Changing a minibinder against a Rhodococcus ANTAR domain protein

The target is an ANTAR domain-containing protein from Rhodococcus globerulus.

Target sequence: MTDRRSGLIASLADREVIEQAQGLIMKRTGFAADLALAFMKAEAAGHSLPVPDLARYIVSKQPYGVRV

Starting binder sequence: DLDEAERLVRRARELVKKDSEDAWFIKAGANFLLMLIREVRRAEERSSSPEEKEEVREERKRVIRAAYRNADRAREAQQ

Computed backbone of the complex, before any changes:
């Protein structure tokens, strides 16, 4: 139970940051949602990163304000 | 149409200023689109069944739309 709860919480956080990065990509590139996700996956694979880690990097590129 | 999409994507990479915060998104997106364009061309040459041809036609449309949007964003980032 504890492992599943901890895994669920981590999974929810990963999903949230992935969705945030997806929205940022859509805004900045003009990609539709499915293509933005495909782009993120391809970029993560190219850098040998888990998708959530690439998503965190992408989100961190906005220093402040509503840029997304 | 794919040839035009490729030209637009390559132009988008040239137009975006390298110190713009959008530059990474537009350049990385453009490189991804160029890869997809190559894959669509390959799939068009290899597709044989009506189902495969329809799948390739839909992907071609998706990639072309994305190329136009990427070019629009590059123009906006240029100011």
């Amino acid at each position: 139970m504890t492992d599943r709860r901890s895994g669920l919480i981590a999974s929810l956080a990963d999903r949230e940051v992935i969705e945030q990065a997806q929205g940022l990509i859509m805004k900045r590139t003009g990609f539709a949602a499915d293509l933005a996700l495909a782009f993120m996956k391809a970029e993560a694979a190219g850098h040998s990163l888990p998708v959530p880690d690439l998503a965190r990097y992408i989100v961190s590129k906005q220093p402040y304000g509503v840029r997304v | 149409d794919l040839d035009e999409a490729e030209r637009l994507v390559r132009r988008a990479r040239e137009l975006v200023k390298k110190d713009s915060e959008d530059a990474w998104f537009i350049k990385a997106g453009a490189n991804f689109l160029l890869m997809l364009i190559r894959e669509v061309r390959r799939a068009e040459e290899r597709s044989s069944s009506p189902e495969e041809k329809e799948e390739v036609r839909e992907e071609r449309k998706r990639v072309i739309r994305a190329a136009y949007r990427n070019a629009d964003r590059a123009r906006e980032a240029q100011q």

The structures and binding outcomes described here are all a model's predictions, computed rather than measured.

The first step is A66F, on the binder's third helix, where the alanine rests against target F31. The variant ranks lower than the starting design, which remains the incumbent. The model cannot place it reliably, so there are no new contacts to read, but a phenyl ring may be too large for the space.

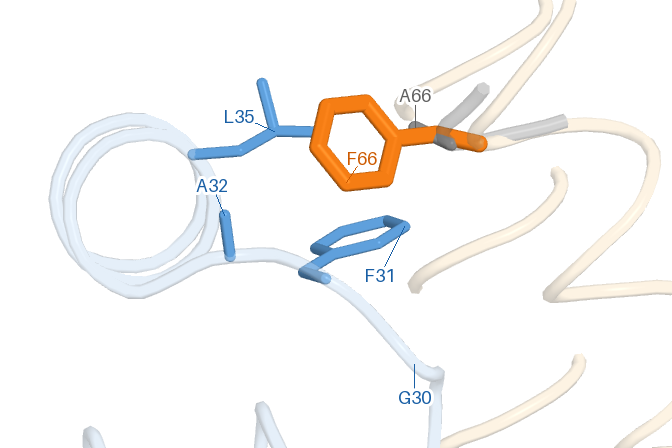
A66F beside target G30, F31, A32 and L35, with the old side chain in gray, the new one in orange and target residues in blue. The close-ups each come from a single predicted structure, whose polar contacts are dashed; the description keeps to bonds found in a majority of the models.

Next comes A28R, on the second helix, replacing an alanine that touches target F39. This comes out ahead in the prediction and becomes the incumbent. The arginine still lies against F39 and also reaches target E43, forming a salt bridge. Its aliphatic stem probably preserves the nonpolar contact while its charged tip adds a partner that alanine cannot reach.

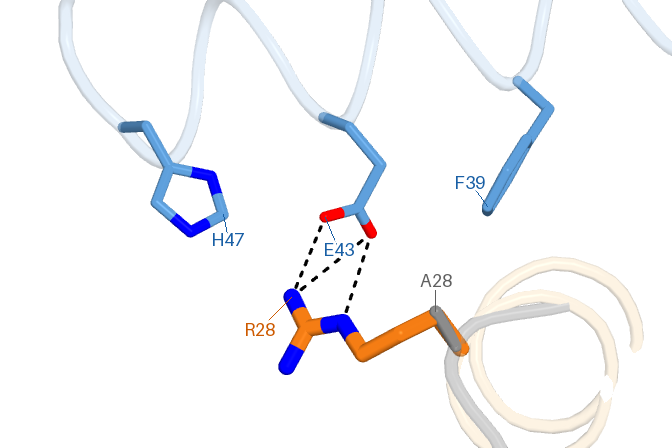
A28R with target F39, E43 and H47.

A67S changes a third-helix alanine that has no lasting contact with the target. The ranking hardly moves, and the alanine stays. Serine finds no partner either, which likely explains the indifference.

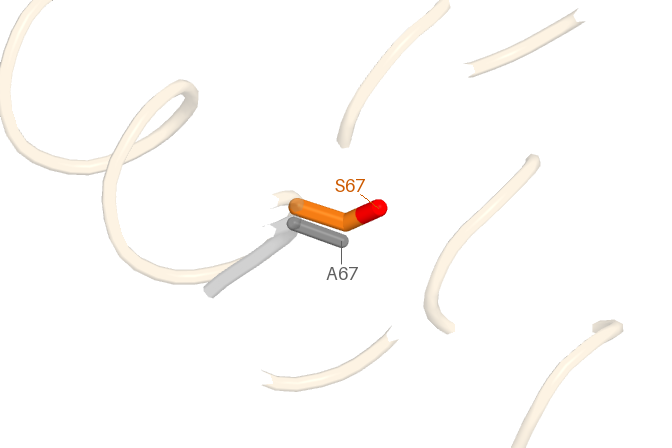
A67S, with no target residue near enough to draw.

The following step is E21R+F32I+L33A. In the incumbent, loop residue E21 pairs with target R67. On the second helix, F32 sits among target F31, L35, A38, F39 and A42, and L33 leans on target F31. The combination ranks far lower and is dropped. I32 reaches only F31 and F39, A33 loses touch with the target, and R21 lands near the like charge of target R28. Lost hydrophobic burial and repulsion are both plausible causes, and this step cannot separate them.

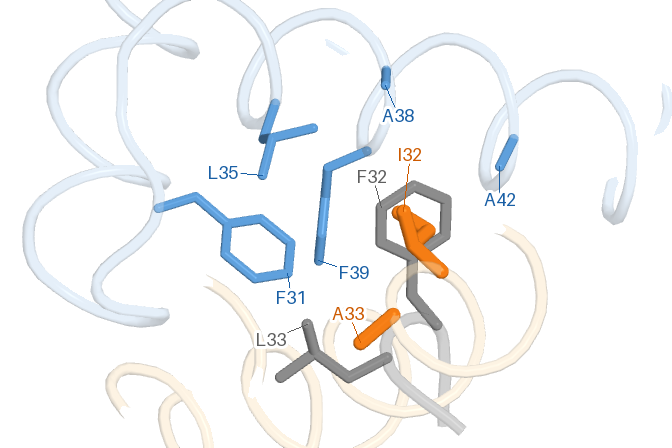
F32I and L33A with target F31, L35, A38, F39 and A42.

E21F+W24N+R73E also replaces the glutamate that pairs with target R67. Binder W24, on the second helix, lies against target F39, I58 and K61. R73, on the third, hydrogen bonds to the backbone of target K27 and runs along target R28, T29 and G30. In the prediction this variant falls far behind, with no dependable bound arrangement. Giving up a broad aromatic surface could be costly, as could offering a carboxylate to a backbone carbonyl, but no single change can be blamed.

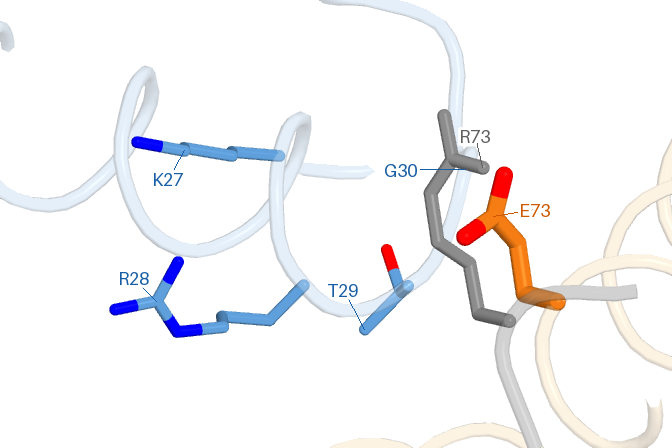
R73E with target K27, R28, T29 and G30.

I26W enlarges a second-helix residue that only grazes target R28. It ranks lower, and the incumbent stands. The tryptophan settles against target R28 and T29, while binder L36 gains contact with target L35 and binder N70 a hydrogen bond to the T29 backbone. However, binder W24 comes away from target F39, I58 and K61. The added bulk seems to shift the binder, buying new contacts at the expense of more useful ones.

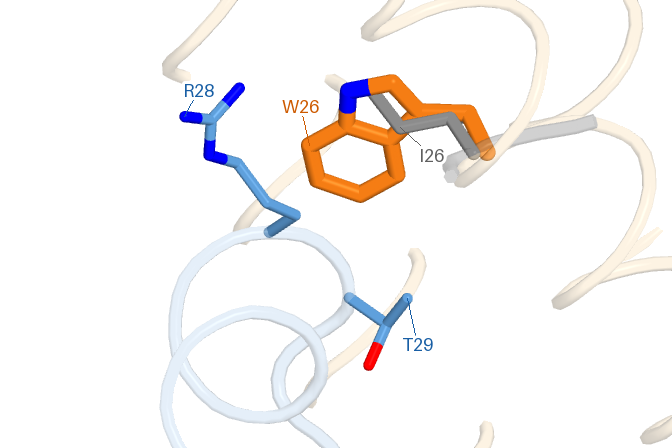
I26W with target R28 and T29.

A66N returns to the alanine beside target F31. The variant ranks higher and is carried forward along with A28R. Asparagine touches target F31 and L35 and hydrogen bonds to the backbone of target A32. Nearby, binder N70 picks up F31 and a hydrogen bond to the target T29 backbone, although binder F32 lets go of F31. Given the phenylalanine result, this site appears to suit a compact polar group that can engage the loop's exposed backbone.

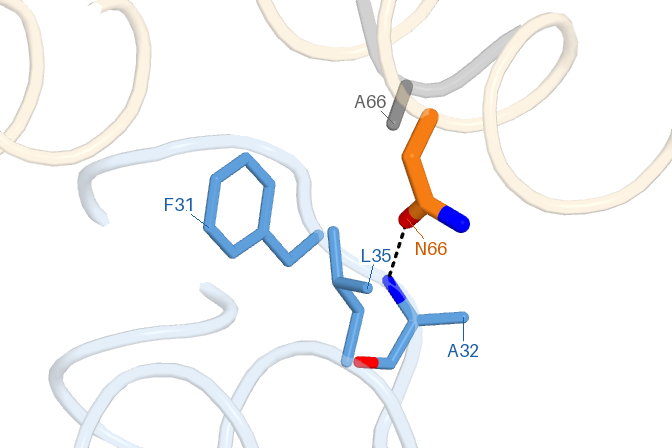
A66N with target F31, A32 and L35.

D22E+F25E+N70G involves both contacting helices. D22 forms a salt bridge with target R28, F25 nestles among target L24, I25, R28, T29 and I58, and N70 holds the contacts just described. The result comes out far behind the incumbent, and its position on the target is uncertain. A charge in the largely nonpolar site of F25 is a natural suspect, though glycine could also weaken the third helix and the longer acid at 22 is not tested alone.

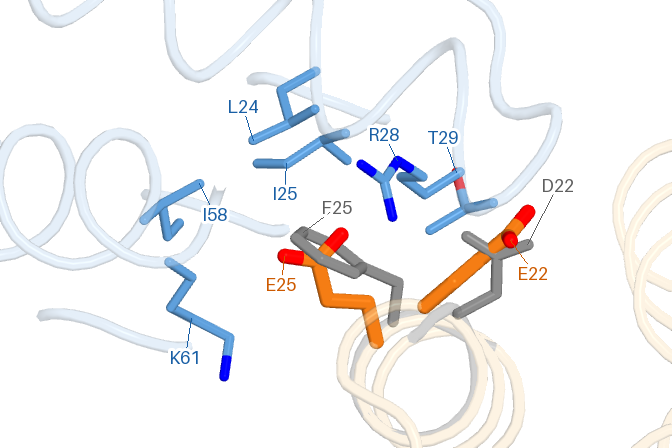
F25E and D22E, with the variant laid onto the earlier design's pose, beside target L24, I25, R28, T29, I58 and K61.

R38G removes a second-helix side chain that makes no consistent contact with the target. The prediction is essentially level, so the change is not kept. Glycine makes no contact either, suggesting that this position has little bearing on the interface.

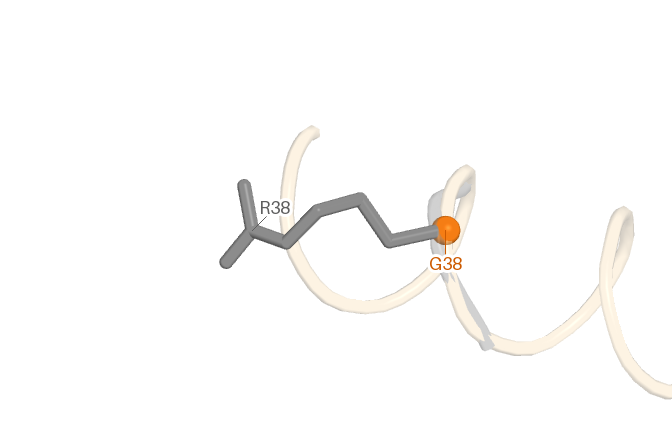
R38G, with no target residue within drawing range.

F32Y adds a hydroxyl to the binder ring that now rests on target L35, A38, F39 and A42. Variant and incumbent rank about equally, and phenylalanine stays. Tyrosine touches the same residues, so the ring presumably does the work and the hydroxyl is merely tolerated.

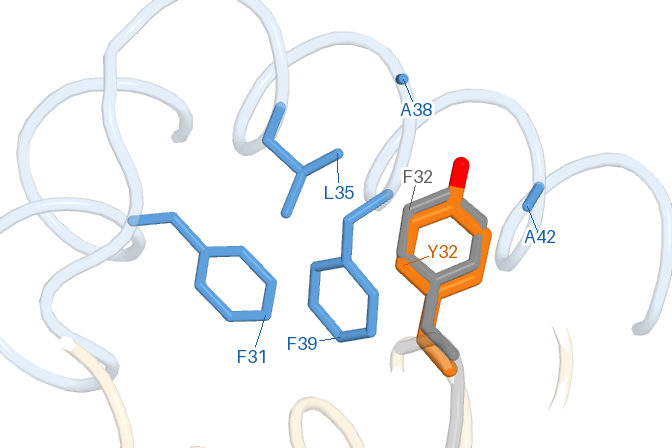
F32Y with target F31, L35, A38, F39 and A42.

Then comes E21P+D22S+N70L. At this point E21 and D22 both form salt bridges with target R28, while N70 touches target F31 and hydrogen bonds to the T29 backbone. The variant comes out ahead, and all three changes enter the incumbent. P21 lies against target P63, and S22 only brushes target R28. L70 covers T29 and F31 and bonds to T29 backbone to backbone, which needs no polar side chain. Binder R73 also gains contact with target G30. The added nonpolar contact may outweigh the lost salt bridges, which are often worth little when exposed to water, but the credit belongs to the set.

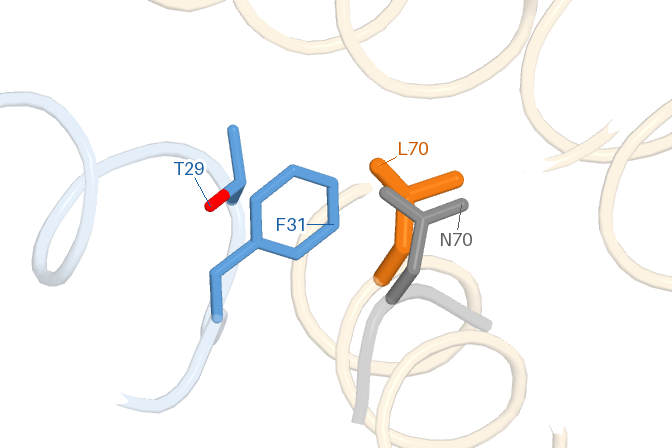
N70L with target T29 and F31.

P21W+F25E+R69V replaces the proline against target P63, the phenylalanine among target L24, I25, R28, I58 and K61, and a third-helix arginine that touches target G30 and hydrogen bonds to its backbone. It ranks far lower and is discarded. E25 makes salt bridges with target R28 and K61, W21 scarcely reaches that same arginine, and V69 touches G30 without the hydrogen bond. Binder W24 also loses target F39, and L70 its backbone bond to target T29. Both variants carrying F25E fare badly, hinting that ion pairs cannot replace the ring, though neither isolates that change.

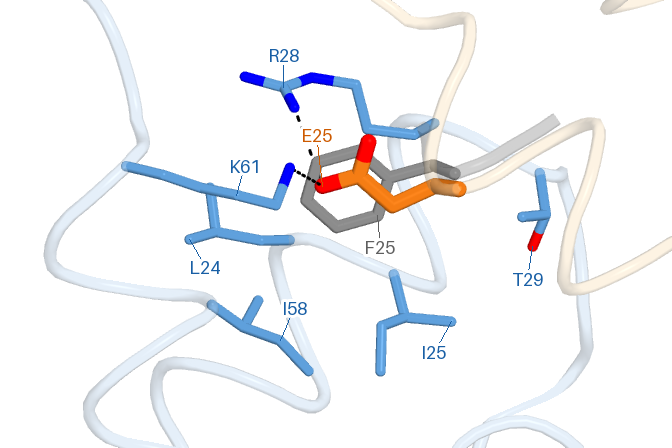
F25E with target L24, I25, R28, T29, I58 and K61.

I26W is now tried on the newer incumbent, where the isoleucine lightly touches target R28 and T29. The prediction puts it far behind. Tryptophan hydrogen bonds to the backbone of target R28, and binder L33 gains target L35, but L70 loses its backbone bond to T29 and R73 its contact with target G30. In both backgrounds, then, the large ring seems to unseat contacts elsewhere.

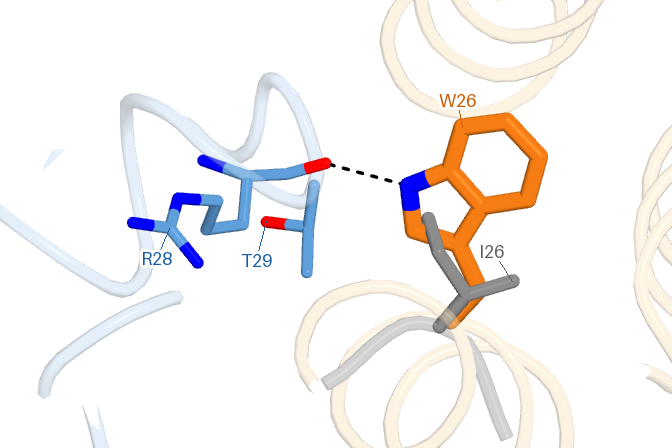
I26W in the newer background, with target R28 and T29.

K27V alters a lysine on the binder's second helix that has no regular partner on the target. The ranking is much the same, and the lysine is retained. Valine also stays clear of the target. Binder R69 loses its hydrogen bond to target G30 and L70 its packing against target T29, so not every lost contact shows up in the outcome.

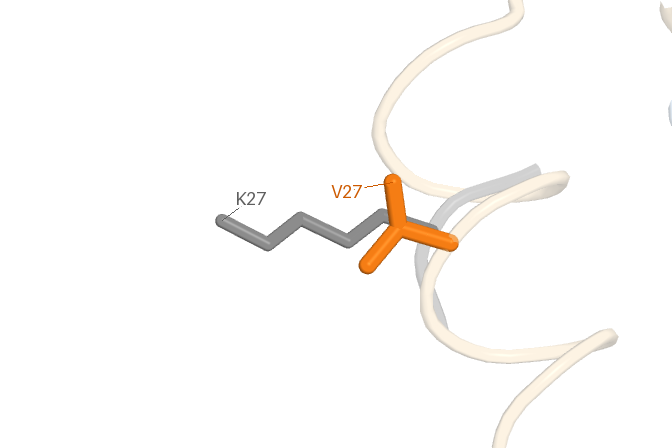
K27V, with no target residue close enough to show.

R38G comes up again, with the binder's arginine still away from the interface. It comes out neither ahead nor behind and is not adopted. As before, the glycine engages nothing on the target.

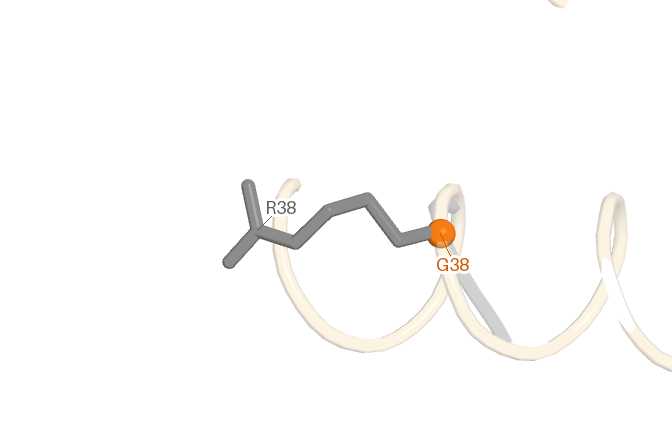
R38G in the newer background, with no target residue near enough to draw.

N66L+R69Y+L70Y changes the face of the third helix that meets the target's loop. N66 touches target F31 and L35, R69 touches G30, and L70 touches T29 and F31. They hydrogen bond to the target backbone at A32, G30 and T29, respectively. This variant ranks far lower, and the model finds no convincing way to seat it. Leucine cannot supply the asparagine's side-chain hydrogen bond and the tyrosines may crowd the loop, but their separate effects are unknown.

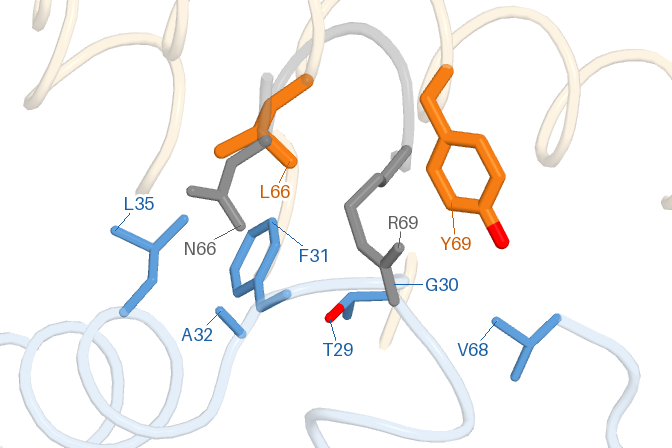
N66L and R69Y with target T29, G30, F31, A32, L35 and V68.

The best design overall carries E21P+D22S+A28R+N66 in place of A66, together with N70L. It ranks far higher than the start, and its interface is predicted with confidence.

Final binder sequence: DLDEAERLVRRARELVKKDSPSAWFIKRGANFLLMLIREVRRAEERSSSPEEKEEVREERKRVIRNAYRLADRAREAQQ

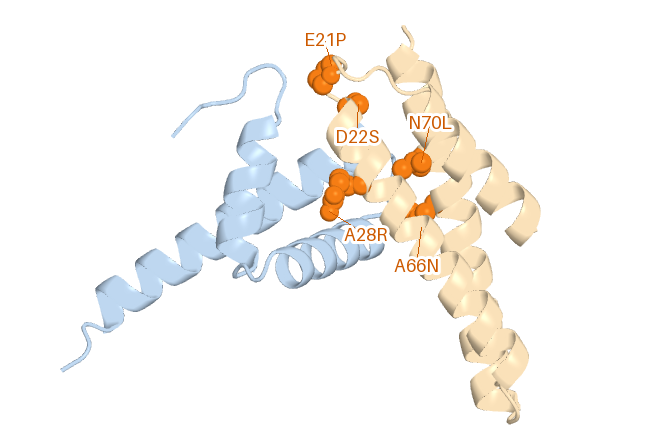
The whole final complex, with the target in pale blue, the binder in pale orange and the side chains that differ from the start as orange spheres.

The predictions favor a binder whose second helix lays aromatic rings on the target's helices: W24 against target F39, Y57, I58 and K61, F25 in the site around target L24, I25 and I58, and phenylalanine or tyrosine at 32 over target L35, A38, F39 and A42. Beside these, L33 meets target F31, and arginine is preferred to alanine at binder position 28, where it reaches target E43.

On the third helix, they favor residues that fit the target backbone from K27 to A32. Asparagine at 66 has the clearest support, accompanied by R69 and R73, while binder R62 pairs with target D34 but is never varied. P21, S22 and L70 are favored as a group. The changes tried at binder positions 27, 38 and 67 offer nothing. The predictions argue against tryptophan at 26 and phenylalanine at 66 and, on the evidence of combined changes only, against trading the hydrophobic residues at 24, 25, 32 and 33 for smaller or polar ones, or removing the side chains that hydrogen bond to the target's backbone.